How does a small protein grip a surface made largely of loops and short helical stretches? This site on diadenosine tetraphosphate (Ap4A) hydrolase mixes proline, leucine and aromatic side chains with polar groups and exposed backbone. A binder has to cover the greasy parts while leaving the polar ones a partner, either water or a group of its own.

Target: MSCPFCHLALDKILEENEEAFAFYDLYPVQKGHTLIVPKRHIITYFEATETEILSIHRLLTSRKKVLDKELQPDGYNIGVNVGEAGGQTVPHLHVHLIPRYNGDIEDPRGGIRKAIPNLVSYP

Starting design, a 90-residue minibinder: SAQSLLFEFLMLLYVARGDPNFEFNEPVREFVRQFTDDDEEGKRWFLALKKQLRAMSDEEFERFAESFEGLSEEELAAKILAAFKEAAAQ

Predicted starting complex, target first:
């Protein structure tokens, strides 16, 4: 089985702890777009152990502090795509940490709800 | 290194196959420049490979991606170059 996150190159790792790695998405949607992945090959968020979730949370918090200092974003989106219907393209759990900047889209209202555009409309 | 090159290429394969709106952007251009100095050629290579990847069954894609594992850096680079050229030649 080929999994890019199981072949994660050491020189791409920004930070790691007991059970997770953090690295920049190689094909980011925004400057500072970060991925946080468990070291163990699991596919979905719901397969993660509590200690794996805690390890991921600690890296999210730590990377947010670094991004706050270096890039000064105005906000974030954090999310996980689960399964094909959720848009998961790599079958290894990865948590997105995406910095947001005022004006980066015309109307940011709705946030994650915009992933299903036919169901959400704001005046 | 072989590990870094493999990681970069596998990420390209998965994102290009999985996201129909994934385009020839600056990160993709930087990756492809490892194999050609001609950005127009690199764009043609990328678009051809993307089309090929999206036409593959899941089983075909998995075999394709696996074929790049376990290679030296030189072998891997040559195989990636060949994959771009073969896709563009169809």
């Amino acid at each position: 089985m080929s999994c890019p996150f199981c072949h994660l190159a050491l020189d791409k790792i920004l930070e790691e702890n007991e059970e997770a790695f953090a690295f920049y998405d190689l094909y980011p949607v925004q400057k500072g777009h970060t991925l946080i992945v468990p070291k163990r090959h699991i596919i979905t968020y719901f397969e993660a152990t509590e200690t794996e979730i805690l390890s991921i949370h600690r890296l999210l918090t730590s990377r947010k502090k670094v991004l706050d200092k270096e890039l000064q974003p105005d906000g974030y989106n954090i999310g996980v795509n689960v399964g094909e219907a959720g848009g998961q393209t790599v079958p290894h759990l990865h948590v997105h940490l995406i910095p947001r900047y005022n004006g980066d889209i015309e109307d940011p209202r709705g946030g994650i709800r915009k992933a299903i555009p036919n169901l959400v409309s704001y005046p | 290194s072989a590990q870094s090159l493999l990681f970069e290429f596998l990420m390209l394969l998965y994102v290009a196959r999985g996201d129909p709106n994934f385009e020839f952007n600056e990160p993709v251009r930087e990756f492809v420049r490892q194999f050609t100095d001609d950005d127009e050629e690199g764009k043609r290579w990328f678009l051809a490979l993307k089309k090929q990847l999206r036409a593959m069954s899941d089983e075909e894609f998995e075999r394709f991606a696996e074929s790049f594992e376990g290679l030296s850096e030189e072998e891997l680079a040559a195989k990636i170059l060949a994959a771009f050229k073969e896709a563009a030649a169809q």

Every structure and outcome here is computed, and none has been measured in an experiment.

At the start, the binder's first helix lays F7 and M11 against target P4, F5 and L26, while binder E66 and E69 meet the target's N-terminal end. Each design makes a substitution in the incumbent, the best binder so far, and is compared with it.

Is E69D something I'd regret ordering, binding-wise?

Prediction: Not really; modelled binding is about the same. Binder E69, in a loop, hydrogen-bonds to the backbone of target S2 and rests against S2 and H7. The shorter aspartate gives up S2 but forms a hydrogen bond to H7, plausibly an even trade. The incumbent stays.

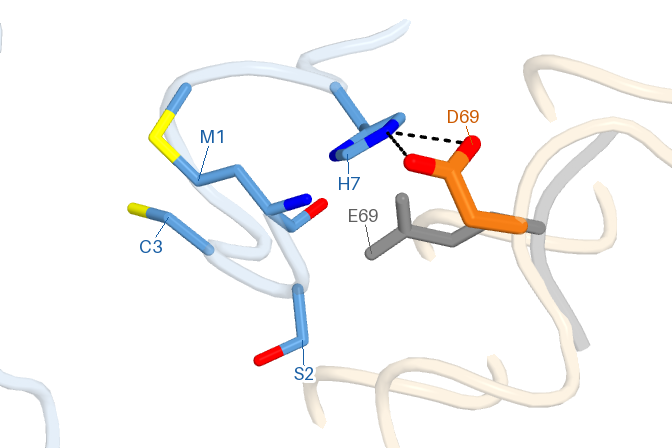
E69D beside target M1, S2, C3 and H7, with the old side chain gray, the new one orange and target residues blue. Here and below, any dashes link polar atoms that lie close in one sampled model; the description keeps to bonds found in a majority of the models.

How would you characterise the binding outcome of E8Y?

Prediction: Impaired binding is expected. Binder E8, in the first helix, forms a salt bridge with target K12. Tyrosine keeps the packing against target K12 and L26 and the backbone hydrogen bond to target Y27, but offers the lysine only a neutral hydrogen bond. That is probably a poor replacement for a charge pair, and E8 remains.

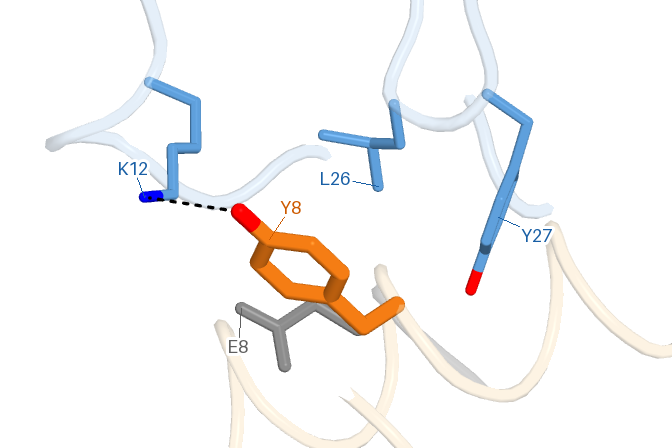
E8Y with target K12, L26 and Y27.

Can E8W be regarded as beneficial for engagement of the target?

Prediction: No, it is computed to be detrimental. Tryptophan adds packing against target Y27, and binder F7 gains contact with target A9, but the salt bridge again disappears. Both aromatic replacements suggest that charge matters more here than extra surface. The incumbent keeps its glutamate.

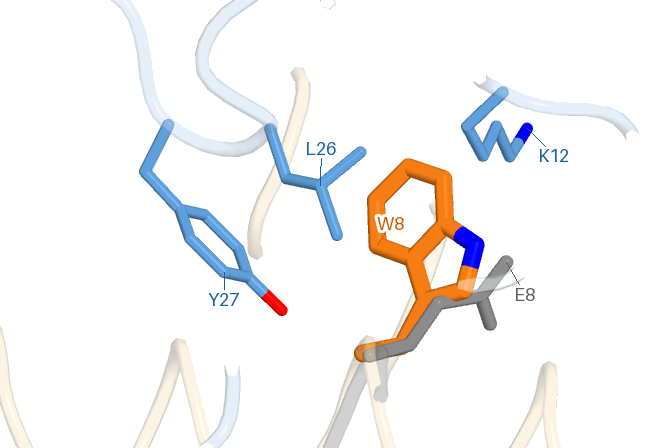
E8W with target K12, L26 and Y27.

Would dropping L10M from the panel mean missing a better binder?

Prediction: No, it is expected to bind about the same. Binder L10, in the first helix, lies against target P4 and H7, whereas methionine lies against S2 and P4. Binder L6 and E69 also lose their packing with target H7. The flexible side chain seems to shift contact without improving it, so leucine stays.

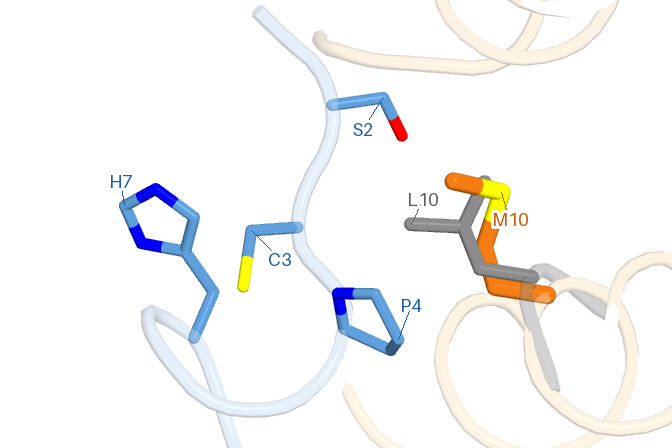
L10M near target S2, C3, P4 and H7.

Would I regret ordering Y14L?

Prediction: Probably; modelled binding gets far worse. Binder Y14, further along the first helix, hydrogen-bonds to the side chain and backbone of target S2 and covers target P4, V90 and P91. Leucine retains only P4 and V90. Elsewhere, binder Q3 loses its hydrogen bond to the target L8 backbone, and binder E66 its packing against S2. Purely nonpolar bulk may sit badly beside that serine, and the substitution is discarded.

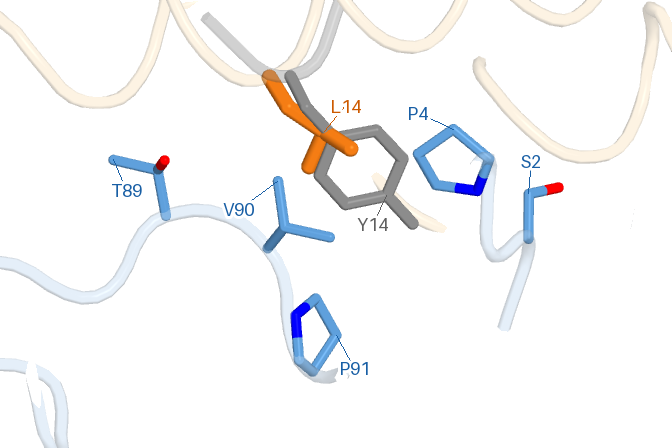
Y14L among target S2, P4, T89, V90 and P91.

What is the binding outcome of Y14I?

Prediction: Greatly impaired binding is expected. Where tyrosine spans target S2 and the V90 loop, the isoleucine design cannot be placed reliably, leaving no contacts to interpret. Isoleucine lacks a polar group, and its branching near the backbone suits helices less well, but these are only possible causes. The incumbent stands.

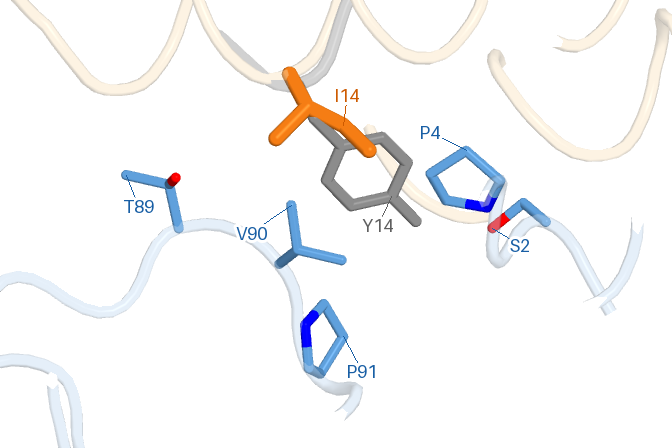
Y14I among target S2, P4, T89, V90 and P91.

Does K43E benefit engagement of the target?

Prediction: No, it is computed to be inconsequential. Binder position 43 lies in the third helix, where neither lysine nor glutamate makes lasting contact with the target. The charge reversal is presumably too remote to matter, and it is not carried forward.

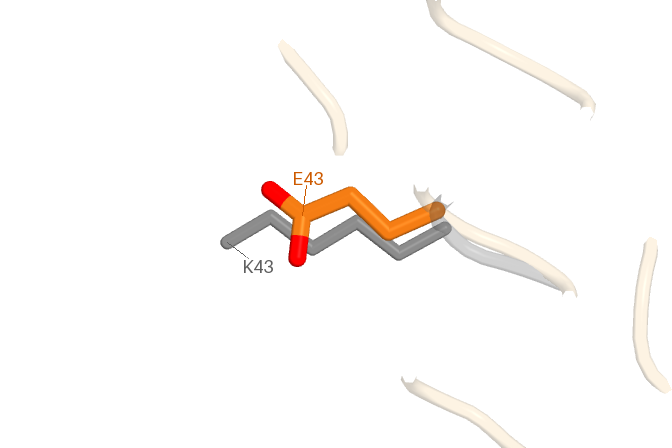
K43E, with no target residue close enough to be drawn.

If I drop Y14S from the panel, do I miss a better binder?

Prediction: Yes, keep it; it is expected to bind better. Serine gives up tyrosine's hydrogen bonds to target S2 and only grazes target P4, T89 and V90. Binder Q3 gains a hydrogen bond to the backbone of target L10, and binder V15 now meets target Y27. Meanwhile, binder E8 loses its backbone hydrogen bond to Y27, binder L12 its packing against that ring, and binder E66 its packing against target M1.

These contacts do not clearly explain the gain. A small polar residue may let the helix settle differently without pressing a greasy group against S2. The Y14S design becomes the incumbent.

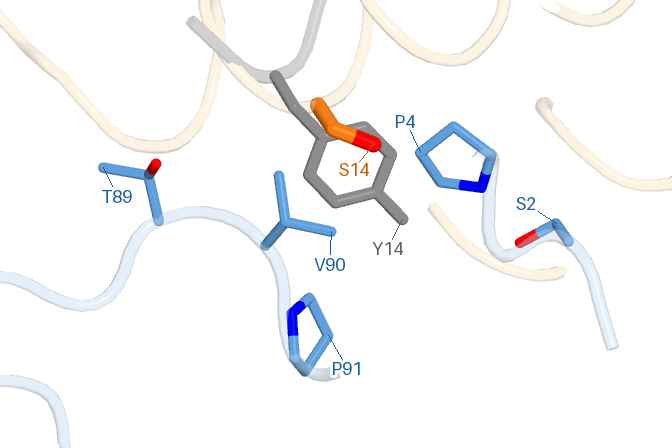
Y14S among target S2, P4, T89, V90 and P91.

Is E69S an order I'd come to regret?

Prediction: Probably; computed binding is far worse. In this incumbent, binder E69 rests against target H7, while serine merely brushes M1 and H7. The newly gained contacts of binder Q3 and V15 vanish, as does the packing of binder E8 against target K12. Since aspartate is tolerated in the starting design, negative charge may help here. E69 stays.

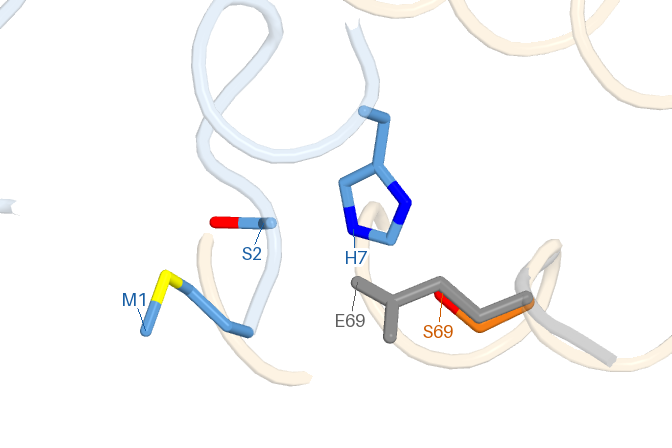
E69S near target M1, S2 and H7.

How does binding fare with L12K?

Prediction: Modelled binding is greatly impaired. Binder L12, in the first helix, only skims target Y27, yet the lysine design has no dependable bound arrangement. Repulsion from the target's own K12 is conceivable, though no contacts establish it. The incumbent is unchanged.

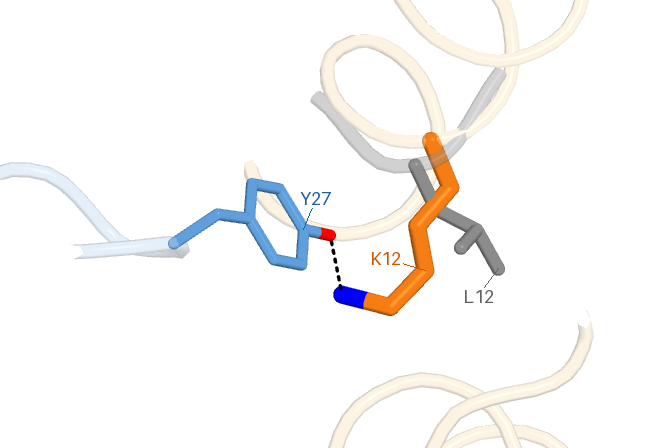
L12K beside target Y27.

Can L10Y be regarded as beneficial for engagement of the target?

Prediction: Yes, it is computed to be beneficial. Tyrosine keeps leucine's contacts with target P4 and H7 and extends to S2. Binder E66 regains packing against target M1, and binder E69 exchanges its H7 contact for a hydrogen bond to the M1 backbone. The ring appears to span a patch that leucine and methionine each cover only partly. L10Y joins Y14S in the incumbent.

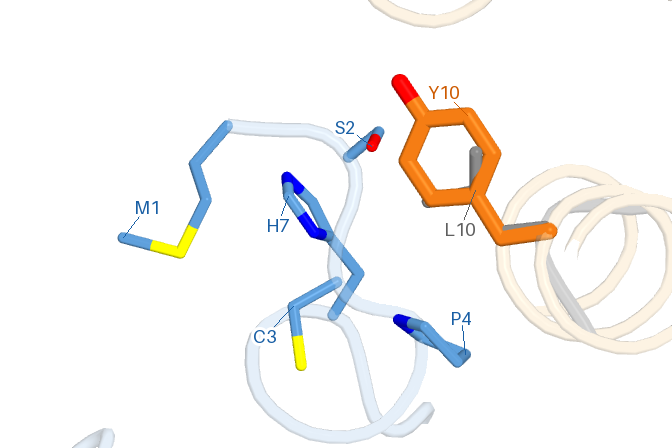
L10Y near target M1, S2, C3, P4 and H7.

Would leaving E62R off the panel cost me a better binder?

Prediction: No, drop it; expected binding declines sharply. In the incumbent, binder E62, in the fourth helix, hydrogen-bonds to target S2. Arginine finds no stable partner, and packing is lost between binder E8 and target L26 and between binder E66 and target M1. The likely problem is that arginine cannot accept a hydrogen bond from the serine hydroxyl as a carboxylate can.

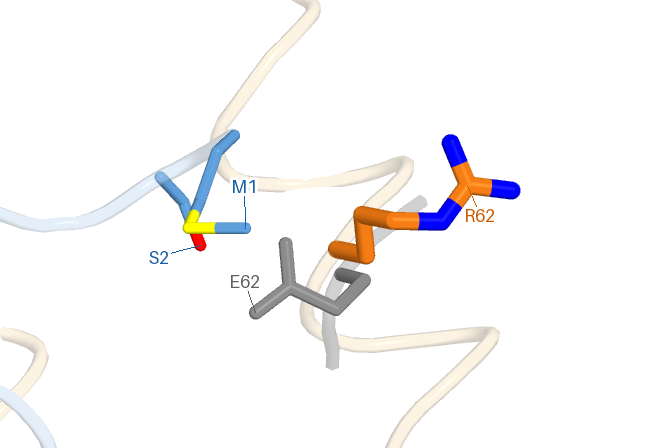
E62R beside target M1 and S2.

Binding-wise, would I regret ordering S4D?

Prediction: Probably; modelled binding gets far worse. Binder S4, early in the first helix, lightly touches target A9, D11 and K12. With aspartate, the binder's placement is too uncertain to read contacts from. An acid close to target D11 could be repelled, although that remains a guess. S4 is retained.

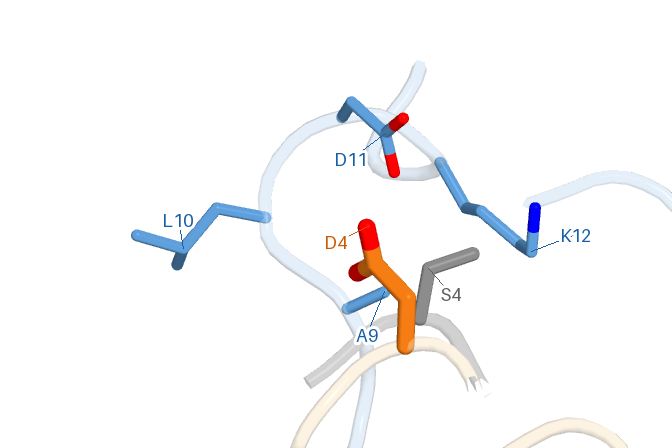
S4D near target A9, L10, D11 and K12.

How would you characterise binding after L12Y?

Prediction: Impaired binding is expected. Like the leucine it replaces, tyrosine makes only glancing contact with target Y27, so the larger ring brings no real packing. Binder E62 gains a hydrogen bond to the target S2 backbone, which leaves the decline unexplained. L12 stays.

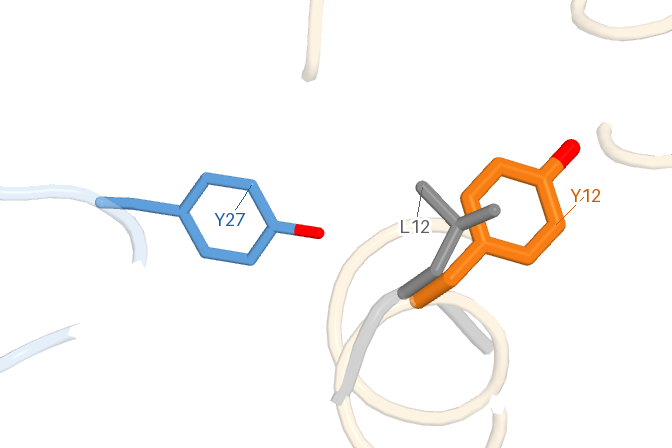
L12Y beside target Y27.

Is E69F beneficial for engagement of the target?

Prediction: No, it is computed to be strongly detrimental. Phenylalanine trades glutamate's hydrogen bond to the target M1 backbone for packing against target S2 and P4. Binder Q3, F7 and E8 gain contacts with target H7, F5 and Y27 respectively, but binder L6 and F7 come away from H7, and binder Y10 from S2. The ring may intrude on a patch the first helix already serves, and, as with serine, the charge is gone. The incumbent holds.

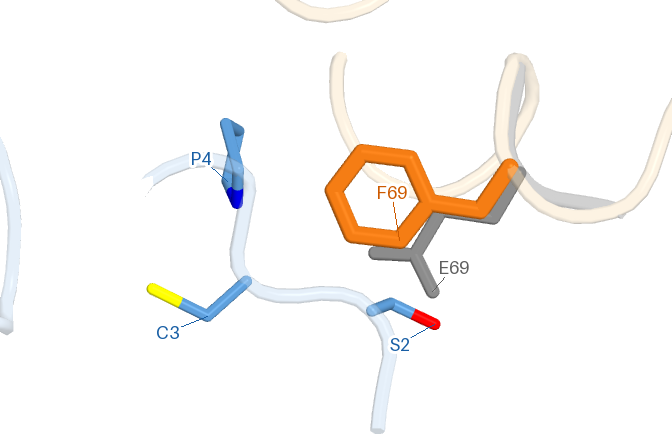
E69F near target S2, C3 and P4, with the old binder laid onto the new pose.

Would dropping S14W from the panel mean missing a better binder?

Prediction: Yes, keep it; modelled binding improves. Where binder S14 hardly reaches the target, tryptophan lies against target P4 and P91 and hydrogen-bonds to the side chain and backbone of target S2. Binder E62 also gains a hydrogen bond to that backbone. Indole offers a flat face for prolines and an NH for polar partners, which may explain why its bulk is accepted where that of leucine and isoleucine is not. This design becomes the incumbent.

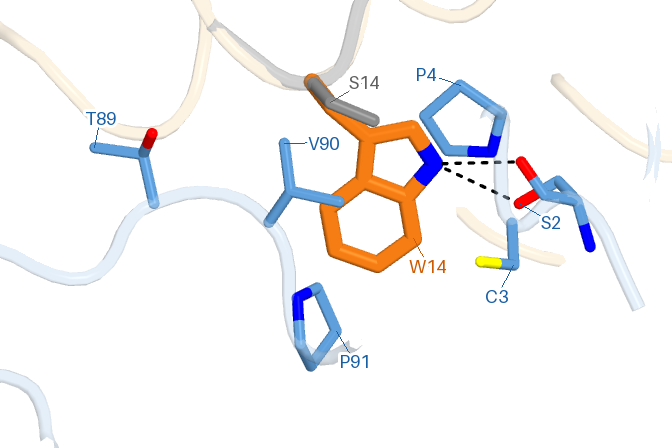
S14W among target S2, C3, P4, T89, V90 and P91.

The best design overall is L10Y/Y14W relative to the start. It is predicted to bind far better than the starting design, and its interface is modelled with confidence.

Final sequence: SAQSLLFEFYMLLWVARGDPNFEFNEPVREFVRQFTDDDEEGKRWFLALKKQLRAMSDEEFERFAESFEGLSEEELAAKILAAFKEAAAQ

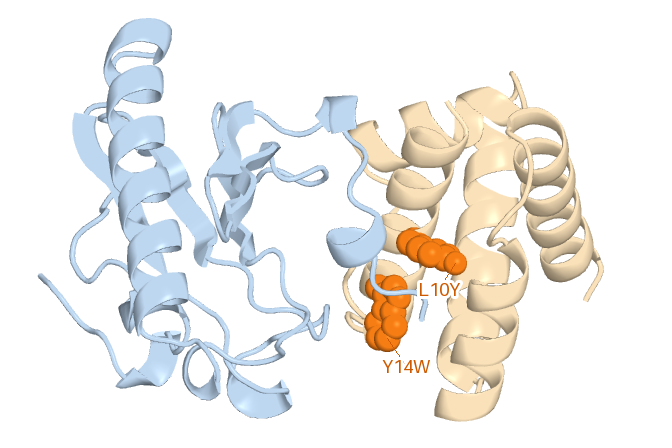
The whole final complex, with the target pale blue, the binder pale orange and the L10Y/Y14W side chains as orange spheres.

For this target, the predictions favor a helix with a nonpolar centre and polar anchors around it. Binder F7 and M11 cover the patch around target P4 and L26, binder L6 meets target H7, and binder V15, F22 and P27 gather around target Y27. Binder Q3 hydrogen-bonds to the backbone of target L8 and L10. None of these positions is varied, so their importance is inferred from contacts alone.

Among the binder positions that are varied, the predictions favor aromatic rings bearing a polar group at 10 and 14: tyrosine across target S2, P4 and H7, and tryptophan reaching target S2, P4 and P91. Serine also serves at 14, so bulk is not essential there. They favor acids at binder 8, facing target K12, and at 62 and 69, facing the target's N-terminal end. The binder substitutions to avoid are leucine or isoleucine at 14, aromatics at 8, arginine at 62, serine or phenylalanine at 69, aspartate at 4, and lysine or tyrosine at 12, even though positions 4 and 12 scarcely meet the target.